# Fitting a helical minibinder to a PemK/MazF toxin

The site on this bacterial type II toxin-antitoxin toxin, a member of the PemK/MazF family, poses a problem of mixed chemistry. A helical stretch displays greasy side chains interspersed with lysines, while a neighboring loop and strand offer small side chains and polar backbone. A binder must cover the nonpolar surface without stranding the polar groups.

Target sequence: MPIPKRGEIWLADLGFAAKTRPVLILNTPFSDSDYALYTVVPHTTSTRNSAFMVTLSVTGLKPGSFNIQGLTAVSPTVFIRKLGKLQPNQMELIEISVKKMAWVPVIFCVIRNSI

Starting minibinder, 94 residues: SEEEAEEILEEGASDMASAIVLEAEVQGMKASEIAQLLLDTLQEIFGDEFEPDDPDLHEEVKSRVEEAMGNDDPEDLREALFEILLDQFRSYAN

Predicted starting complex, target first:
């Protein structure tokens, strides 16, 4: 059975309101001490103006964006089939956008405590 | 400590500037789009506290971005964005 790997795009059933859509796999291989959960970023064709929507041209996907703010953990049972894989430079953009999003609460907290 | 806080702001501004540069390069953004992305990033950090006390802030950021892009050195753009972000962080820290 194929195991979803970091950088791969899989069709996933994300439940009632989110429906079935492509997701990008972010996790590294699990250790024995980790939960068997996959961290994923959903793809949408309904792009909005946001500092955390990453628009990429991906072979086999409709034009659209990866919604970094939609980053979530899912069970391996949600994955239906592999659709493709990001190129390294595309994956770098996703990774740096996740880092940018992670800085938001850190910067806010530091500034708030400086007062 | 204040020294630790300043290091965090500098590191955050540096990482965020690099992220904006990479997105601008991948998307082929012009200066107005880069300026908006920077302002949207600040809006996410500060929310309602992000106040355009200078009604020309977008234009000022755009002008600084245009100048840096004209130099053809991608490090000039990253440095300009870093300085703008860090100045804004410092302004809100006071």
């Amino acid at each position: 059975m194929p195991i979803p790997k970091r950088g791969e795009i899989w069709l996933a059933d994300l439940g009632f309101a989110a429906k079935t859509r492509p997701v990008l796999i972010l996790n590294t291989p699990f250790s024995d001490s980790d939960y068997a959960l996959y961290t994923v970023v959903p793809h949408t064709t309904s792009t909005r103006n946001s500092a955390f929507m990453v628009t990429l041209s991906v072979t086999g996907l409709k034009p659209g964006s990866f919604n970094i703010q939609g980053l979530t953990a899912v069970s391996p049972t949600v994955f239906i089939r592999k659709l493709g894989k990001l190129q390294p430079n595309q994956m770098e953009l996703i990774e740096i956008s996740v880092k940018k999003m992670a800085w938001v609460p850190v910067i806010f907290c530091v500034i708030r405590n400086s007062i | 400590s204040e020294e630790e806080a300043e290091e965090i702001l500098e590191e955050g501004a540096s990482d965020m500037a690099s992220a904006i540069v990479l997105e601008a390069e991948v998307q082929g953004m012009k200066a107005s789009e880069i300026a908006q992305l920077l302002l949207d990033t600040l809006q996410e950090i500060f929310g309602d506290e992000f106040e355009p006390d200078d009604p020309d802030l977008h234009e000022e950021v755009k002008s600084r971005v245009e100048e840096a892009m004209g130099n053809d050195d991608p490090e000039d753009l990253r440095e300009a964005l870093f300085e703008i972000l860090l100045d804004q962080f410092r302004s809100y820290a006071n």

All structures and outcomes here are computed, and no affinity measurement supports them.

At the outset, the binder's first helix lies along the target from Leu93 to Val110. Its second helix touches target Ala51, Phe52, Val104 and Ile107, and its fourth reaches target Ile107 and Ile111. Every swap is made in the binder, and each mutant is built from and compared with the reference, the best design up to that point.

## Helices 1 and 2 across the site

The first mutant carries Asp40→Leu, and predicted affinity falls sharply. Asp40, on helix 2, only grazes target Ala51. Leucine would seem a reasonable neighbor for a methyl group, but the mutant cannot be placed reliably on the target, so no new contacts are available to explain the loss.

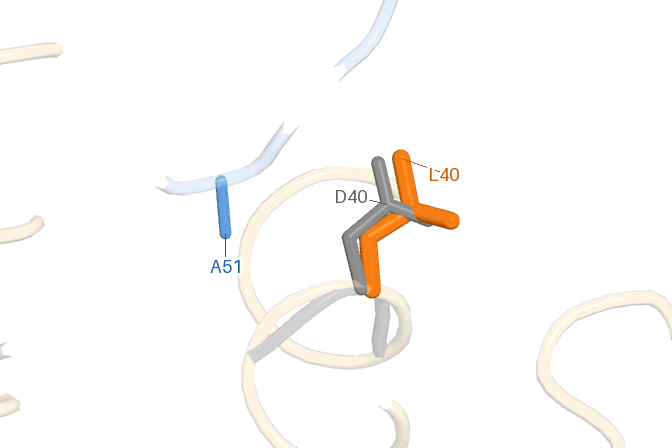
Asp40→Leu, overlaid on the reference pose near target Ala51, with the old side chain gray, the new one orange and target residues blue. Throughout, dashed lines are the polar contacts of just the one model drawn; the text counts only contacts that most of the models share.

Gly12→Met with Met16→Trp is computed to be strongly unfavorable. On helix 1, Gly12 lies just within reach of target Trp103 and Ile107, and Met16 rests against target Lys100, Trp103 and Val104. No dependable complex emerges. Adding bulk on successive turns may crowd the helices apart, though either swap could be responsible.

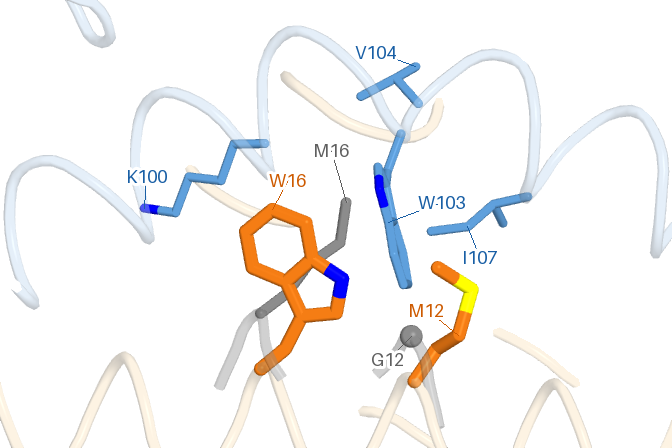
Gly12→Met and Met16→Trp beside target Lys100, Trp103, Val104 and Ile107.

For Glu23→Arg with Leu37→Val, the predicted effect is large and negative. In the reference, Glu23 leans on target Leu93 and Leu37 on target Ala51. One swap reverses a charge and the other puts a shorter, poorer helix former into helix 2. With the binding mode now uncertain, their effects cannot be separated.

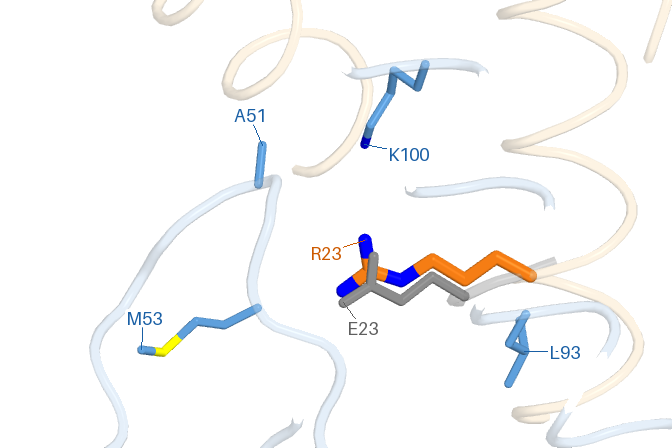
Glu23→Arg with target Ala51, Met53, Leu93 and Lys100.

Ile8→Val leaves predicted affinity essentially unchanged. Both side chains pack against target Val110, suggesting that the extra carbon is dispensable. Elsewhere, binder Asp40 settles on target Ala51, Glu44 hydrogen-bonds to target Gln69 and Ile45 reaches target Phe108, without a net benefit. The starting design remains the reference.

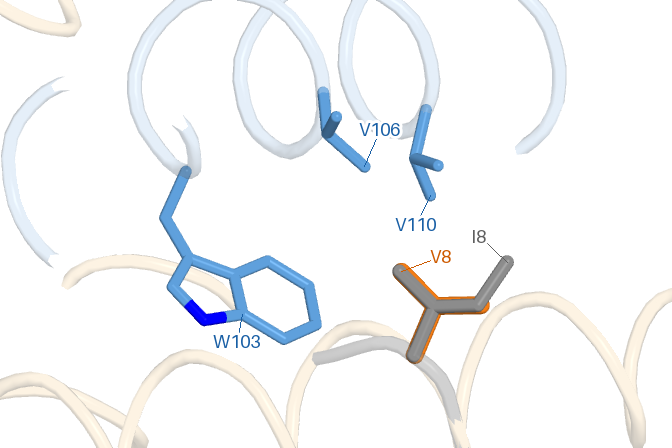
Ile8→Val near target Trp103, Val106 and Val110.

Gln27→Thr with Glu44→Ser is expected to help, and this mutant becomes the reference. Thr27 gives up glutamine's hydrogen bond to the backbone of target Thr55 and only brushes that residue and Leu93. Ser44 keeps the contact with target Phe52. Binder Thr41 gains a hydrogen bond to target Lys100, while Asp40 and Ile45 pack against target Ala51 and Phe108.

The shorter side chains may let helix 2 seat better, though neither swap can claim the gain alone. The added contacts of Asp40 and Ile45 also appeared with Val8, so they are unlikely to be the whole explanation.

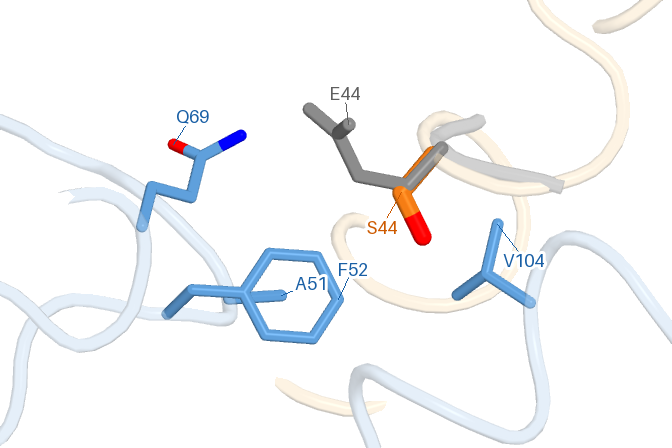
Glu44→Ser with target Ala51, Phe52, Gln69 and Val104.

Next comes Ile20→Asp with Asp40→Leu, and predicted affinity falls steeply. Ile20 has only marginal contact with target Lys100, while Asp40 now rests on target Ala51. Aspartate might be expected to pair with the lysine, but it also replaces a hydrophobic side chain with a charged, weak helix former. The model finds no convincing placement.

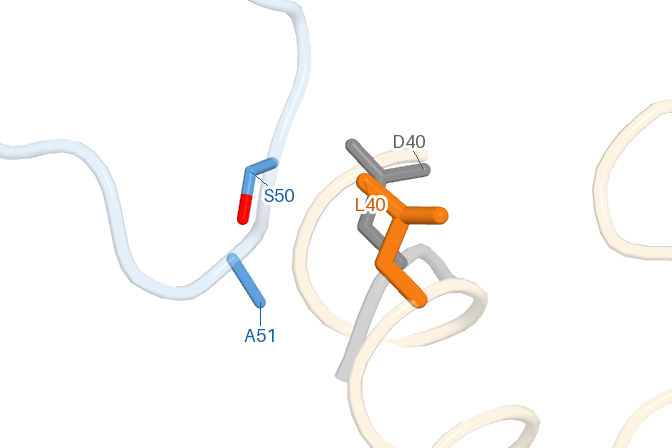
Asp40→Leu, superimposed on the reference pose beside target Ser50 and Ala51.

## The target's hydrophobic helical face

Ile8→Ala with Glu49→Tyr is expected to hurt considerably. Ala8 merely skims target Trp103, Ile107 and Val110, where isoleucine packed against Val110. Binder loop residue Glu49 had a salt bridge to target Arg112, and tyrosine finds no stable partner. The hydrogen bond from binder Thr41 to target Lys100 also disappears. Lost packing and lost polar pairing may both contribute.

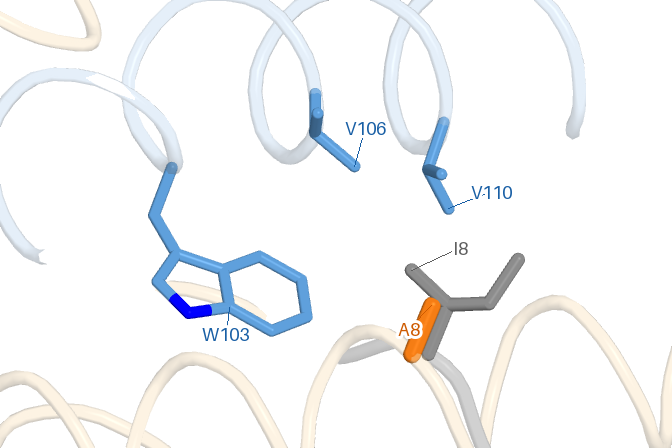
Ile8→Ala alongside target Trp103, Val106 and Val110.

The combination of Glu23→Met and Ile45→Val is computed to be unfavorable. Met23 keeps target Leu93 and adds Val54, and the backbone of binder Ala93 gains a hydrogen bond to target Ser114. However, Val45 holds target Val104 and Ile107 without reaching Phe108, and binder Leu9 leaves target Ile111. Thinner hydrophobic packing is a plausible cause, although removing the charge at 23 could also matter.

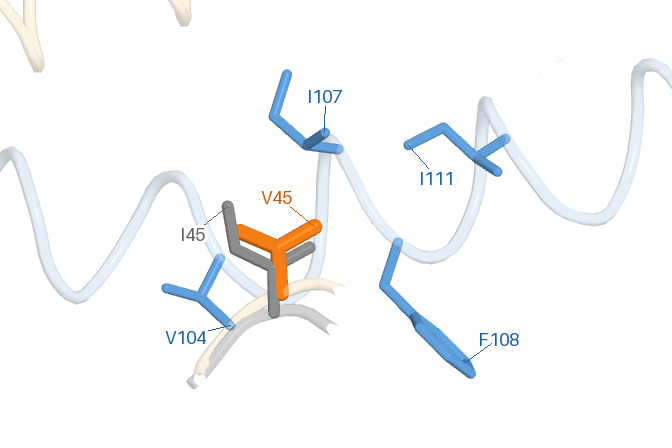
Ile45→Val facing target Val104, Ile107, Phe108 and Ile111.

## Position 40 and the target loop

Asp40→Leu is now made alone in the reference containing Thr27 and Ser44. Predicted affinity rises, and the swap is carried forward. Where aspartate packed only against target Ala51, leucine spreads over Asn49, Ser50 and Ala51. It probably covers the loop without the cost of desolvating a carboxylate. Binder Leu9 loses target Ile111 here too, so that contact appears expendable.

The same swap was strongly unfavorable in the starting design, so its predicted value depends on the background. Ser44, one turn away, may make room for it. This result also points to Asp20 as the liability in the earlier pair, since those two mutants differ only there.

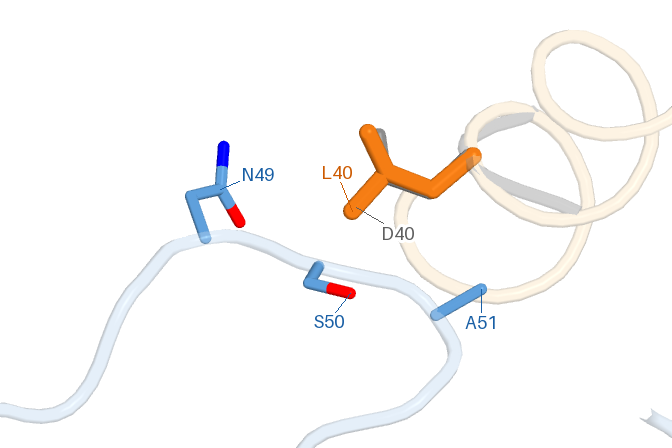
Asp40→Leu against target Asn49, Ser50 and Ala51.

With Leu40→Gln, the predicted effect is negative. Glutamine makes only glancing contact with target Asn49 and Ala51 and loses Ser50. Since it is uncharged, removing aspartate's charge seems insufficient in this background, and leucine's nonpolar bulk probably matters too. Leu40 stays.

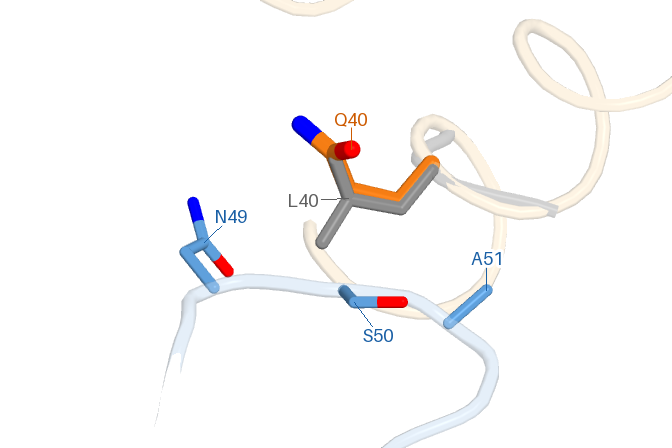
Leu40→Gln beside target Asn49, Ser50 and Ala51.

## Packing along the target from Leu93 to Ile111

Predicted affinity falls a long way with Val26→Ile and Ile45→Tyr. Val26 sits against target Leu93, and Ile45 nestles among target Val104, Ile107 and Phe108. The mutant yields no trustworthy arrangement of the two chains. A rigid phenol may fit poorly in the space isoleucine fills, but the extra carbon at 26 cannot be excluded as a cause.

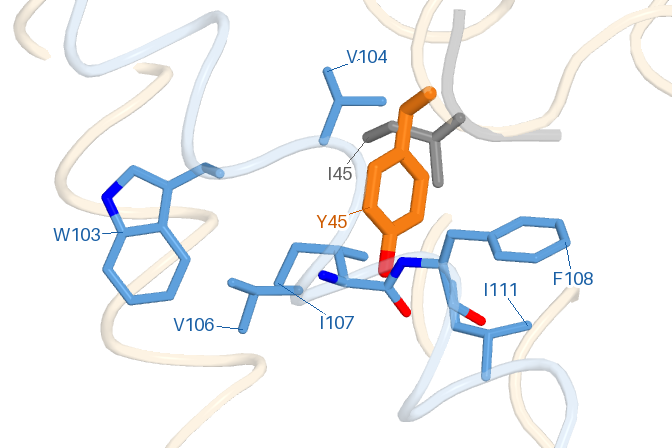
Ile45→Tyr, laid onto the reference pose among target Trp103, Val104, Ile107, Phe108 and Ile111.

Glu11→Trp with Met16→Tyr is expected to hurt badly. Both original residues touch target Trp103, and Met16 also contacts Lys100 and Val104. Aromatic rings can stack on tryptophan, yet here the complex is no longer modelled with confidence. As with Trp16, a ring may be unable to mold itself to the surface as methionine does, although both tests include another swap.

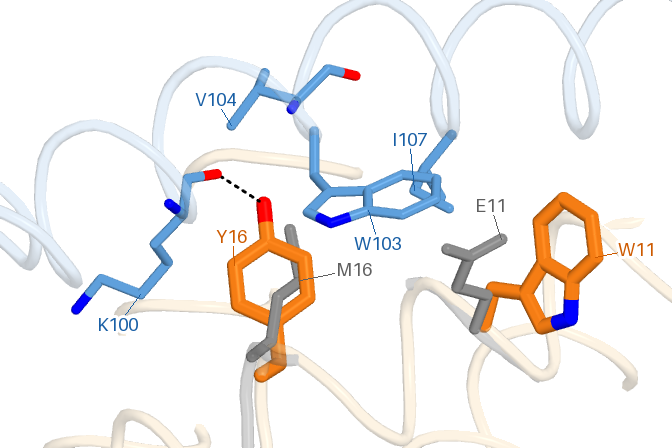
Glu11→Trp and Met16→Tyr around target Lys100, Trp103, Val104 and Ile107.

The single swap Ala93→Tyr has a strongly negative predicted effect. Binder Ala93, near the end of helix 4, makes light contact with target Ile111. With tyrosine, the binder's position becomes undetermined. A clash is possible but unproven, and the general lesson is that a light contact need not mean spare room.

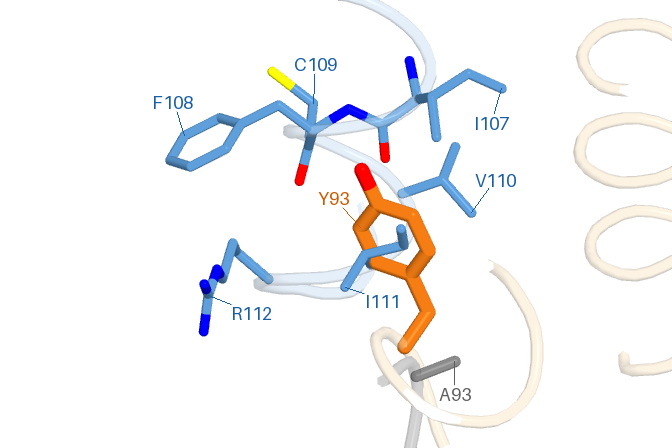
Ala93→Tyr, overlaid on the reference pose near target Ile107, Phe108, Val110, Ile111 and Arg112.

Asp15→Phe with Met16→Glu is computed to be highly unfavorable. Asp15 packs against target Lys99 and Trp103, forming a salt bridge with the former and a hydrogen bond with the latter. Phenylalanine can make neither bond, and Glu16 would put a charge where methionine meets target Trp103 and Val104. Either could matter, and no credible complex is available to decide.

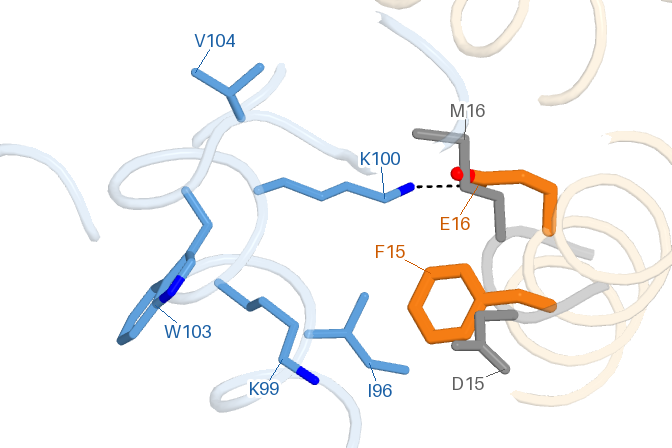
Asp15→Phe and Met16→Glu with target Ile96, Lys99, Lys100, Trp103 and Val104.

## Polar contacts on the target helix and loop

For Asp15→Thr with Leu37→Lys, the predicted effect is positive, and both swaps enter the reference. Thr15 still packs against target Lys99 and Trp103 but gives up the salt bridge and hydrogen bond. Lys37 retains the contact with target Ala51 and adds hydrogen bonds to the backbone of target Ser50 and Met53. Binder Ile8 also gains target Trp103.

Lysine suits such a spot in principle, because its hydrocarbon stem can pack while its amine reaches backbone carbonyls. The swaps are not tested separately, but the salt bridge at 15 is evidently not essential in this combination. Its loss alone is therefore a doubtful explanation for the Phe15 mutant.

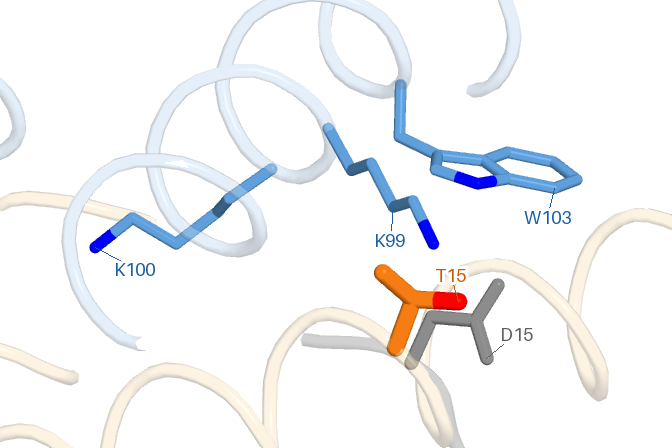
Asp15→Thr next to target Lys99, Lys100 and Trp103.

## Helix 1 opposite target Ile96

Ala19→Leu makes predicted affinity fall markedly. Leucine touches the same target residues as alanine, Ile96 and Lys100, but contacts change elsewhere. Binder Met16 gains target Ile107 while Leu9 loses it, and Lys37 loses both its packing on target Ala51 and its bond to the Met53 backbone. The larger side chain may act as a wedge that shifts the binder.

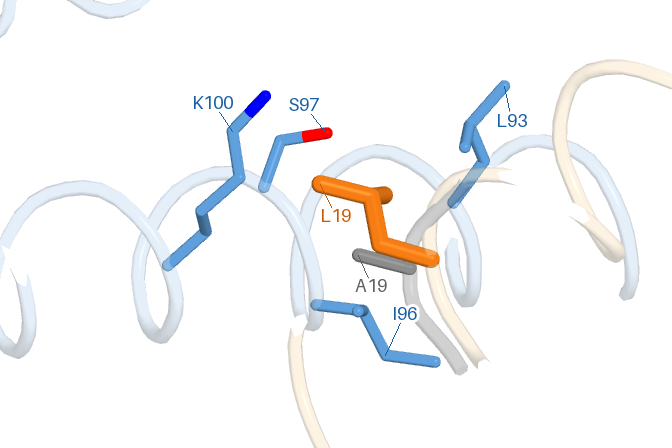
Ala19→Leu among target Leu93, Ile96, Ser97 and Lys100.

Ala19→Gly with Glu23→Asp is expected to hurt substantially. Gly19 scarcely reaches target Leu93 and Ile96, while Asp23 keeps its contact with Leu93. Binder Lys37, Thr41 and Ile45 stop packing against target Ala51, Lys100 and Phe108, respectively. Both swaps shorten a side chain and lower helix propensity, so the blame may be shared. Together with Leu19, this suggests that alanine is close to the ideal size.

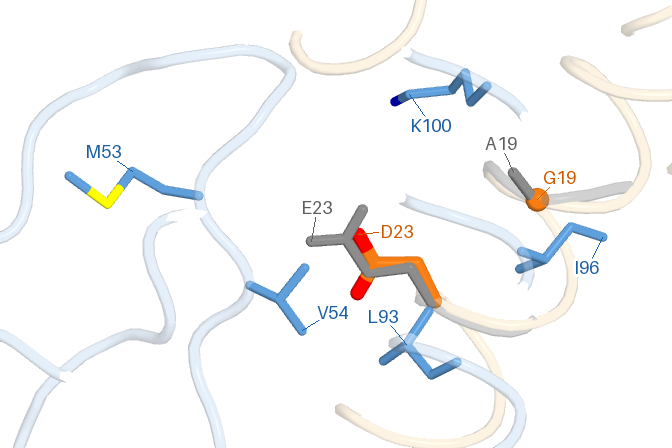
Ala19→Gly and Glu23→Asp near target Met53, Val54, Leu93, Ile96 and Lys100.

## What the site asks of a binder

The best design overall carries Asp15→Thr, Gln27→Thr, Leu37→Lys, Asp40→Leu and Glu44→Ser. Its interface is modelled confidently, and its predicted affinity is far above that of the starting design.

Final sequence: SEEEAEEILEEGASTMASAIVLEAEVTGMKASEIAQKLLLTLQSIFGDEFEPDDPDLHEEVKSRVEEAMGNDDPEDLREALFEILLDQFRSYAN

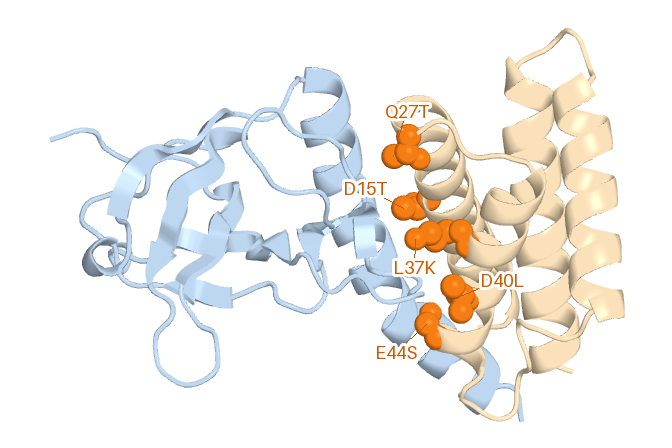
The final complex, with the target pale blue, the binder pale orange and the side chains that differ from the start as orange spheres.

The predictions favor closely fitted hydrophobic side chains along the target's helical face. Binder Ile8, Leu9, Met16, Ile45, Phe46 and Phe89 together cover target Trp103, Val104, Ile107, Phe108, Val110 and Ile111, and valine is tolerated at 8 in the starting background. Binder Ala19 supplies a small side chain opposite target Ile96, while Leu22, Glu23 and Val26 surround target Leu93.

At the target loop, they favor nonpolar Leu40, provided it comes with the shorter Thr27 and Ser44. Lys37, introduced together with Thr15, supplies hydrogen bonds to the target backbone, and binder Thr41 offers a polar partner to target Lys100.

The predictions argue most directly against bulk at binder positions 19 and 93, aspartate at 20 and glutamine in place of Leu40. Paired swaps add weaker warnings against rings or charge at 16, resizing Ile45, and combining Ala8 with the loss of Glu49. Overall, they favor keeping the snug hydrophobic packing on the target helix and matching the loop with both nonpolar cover and backbone hydrogen bonds.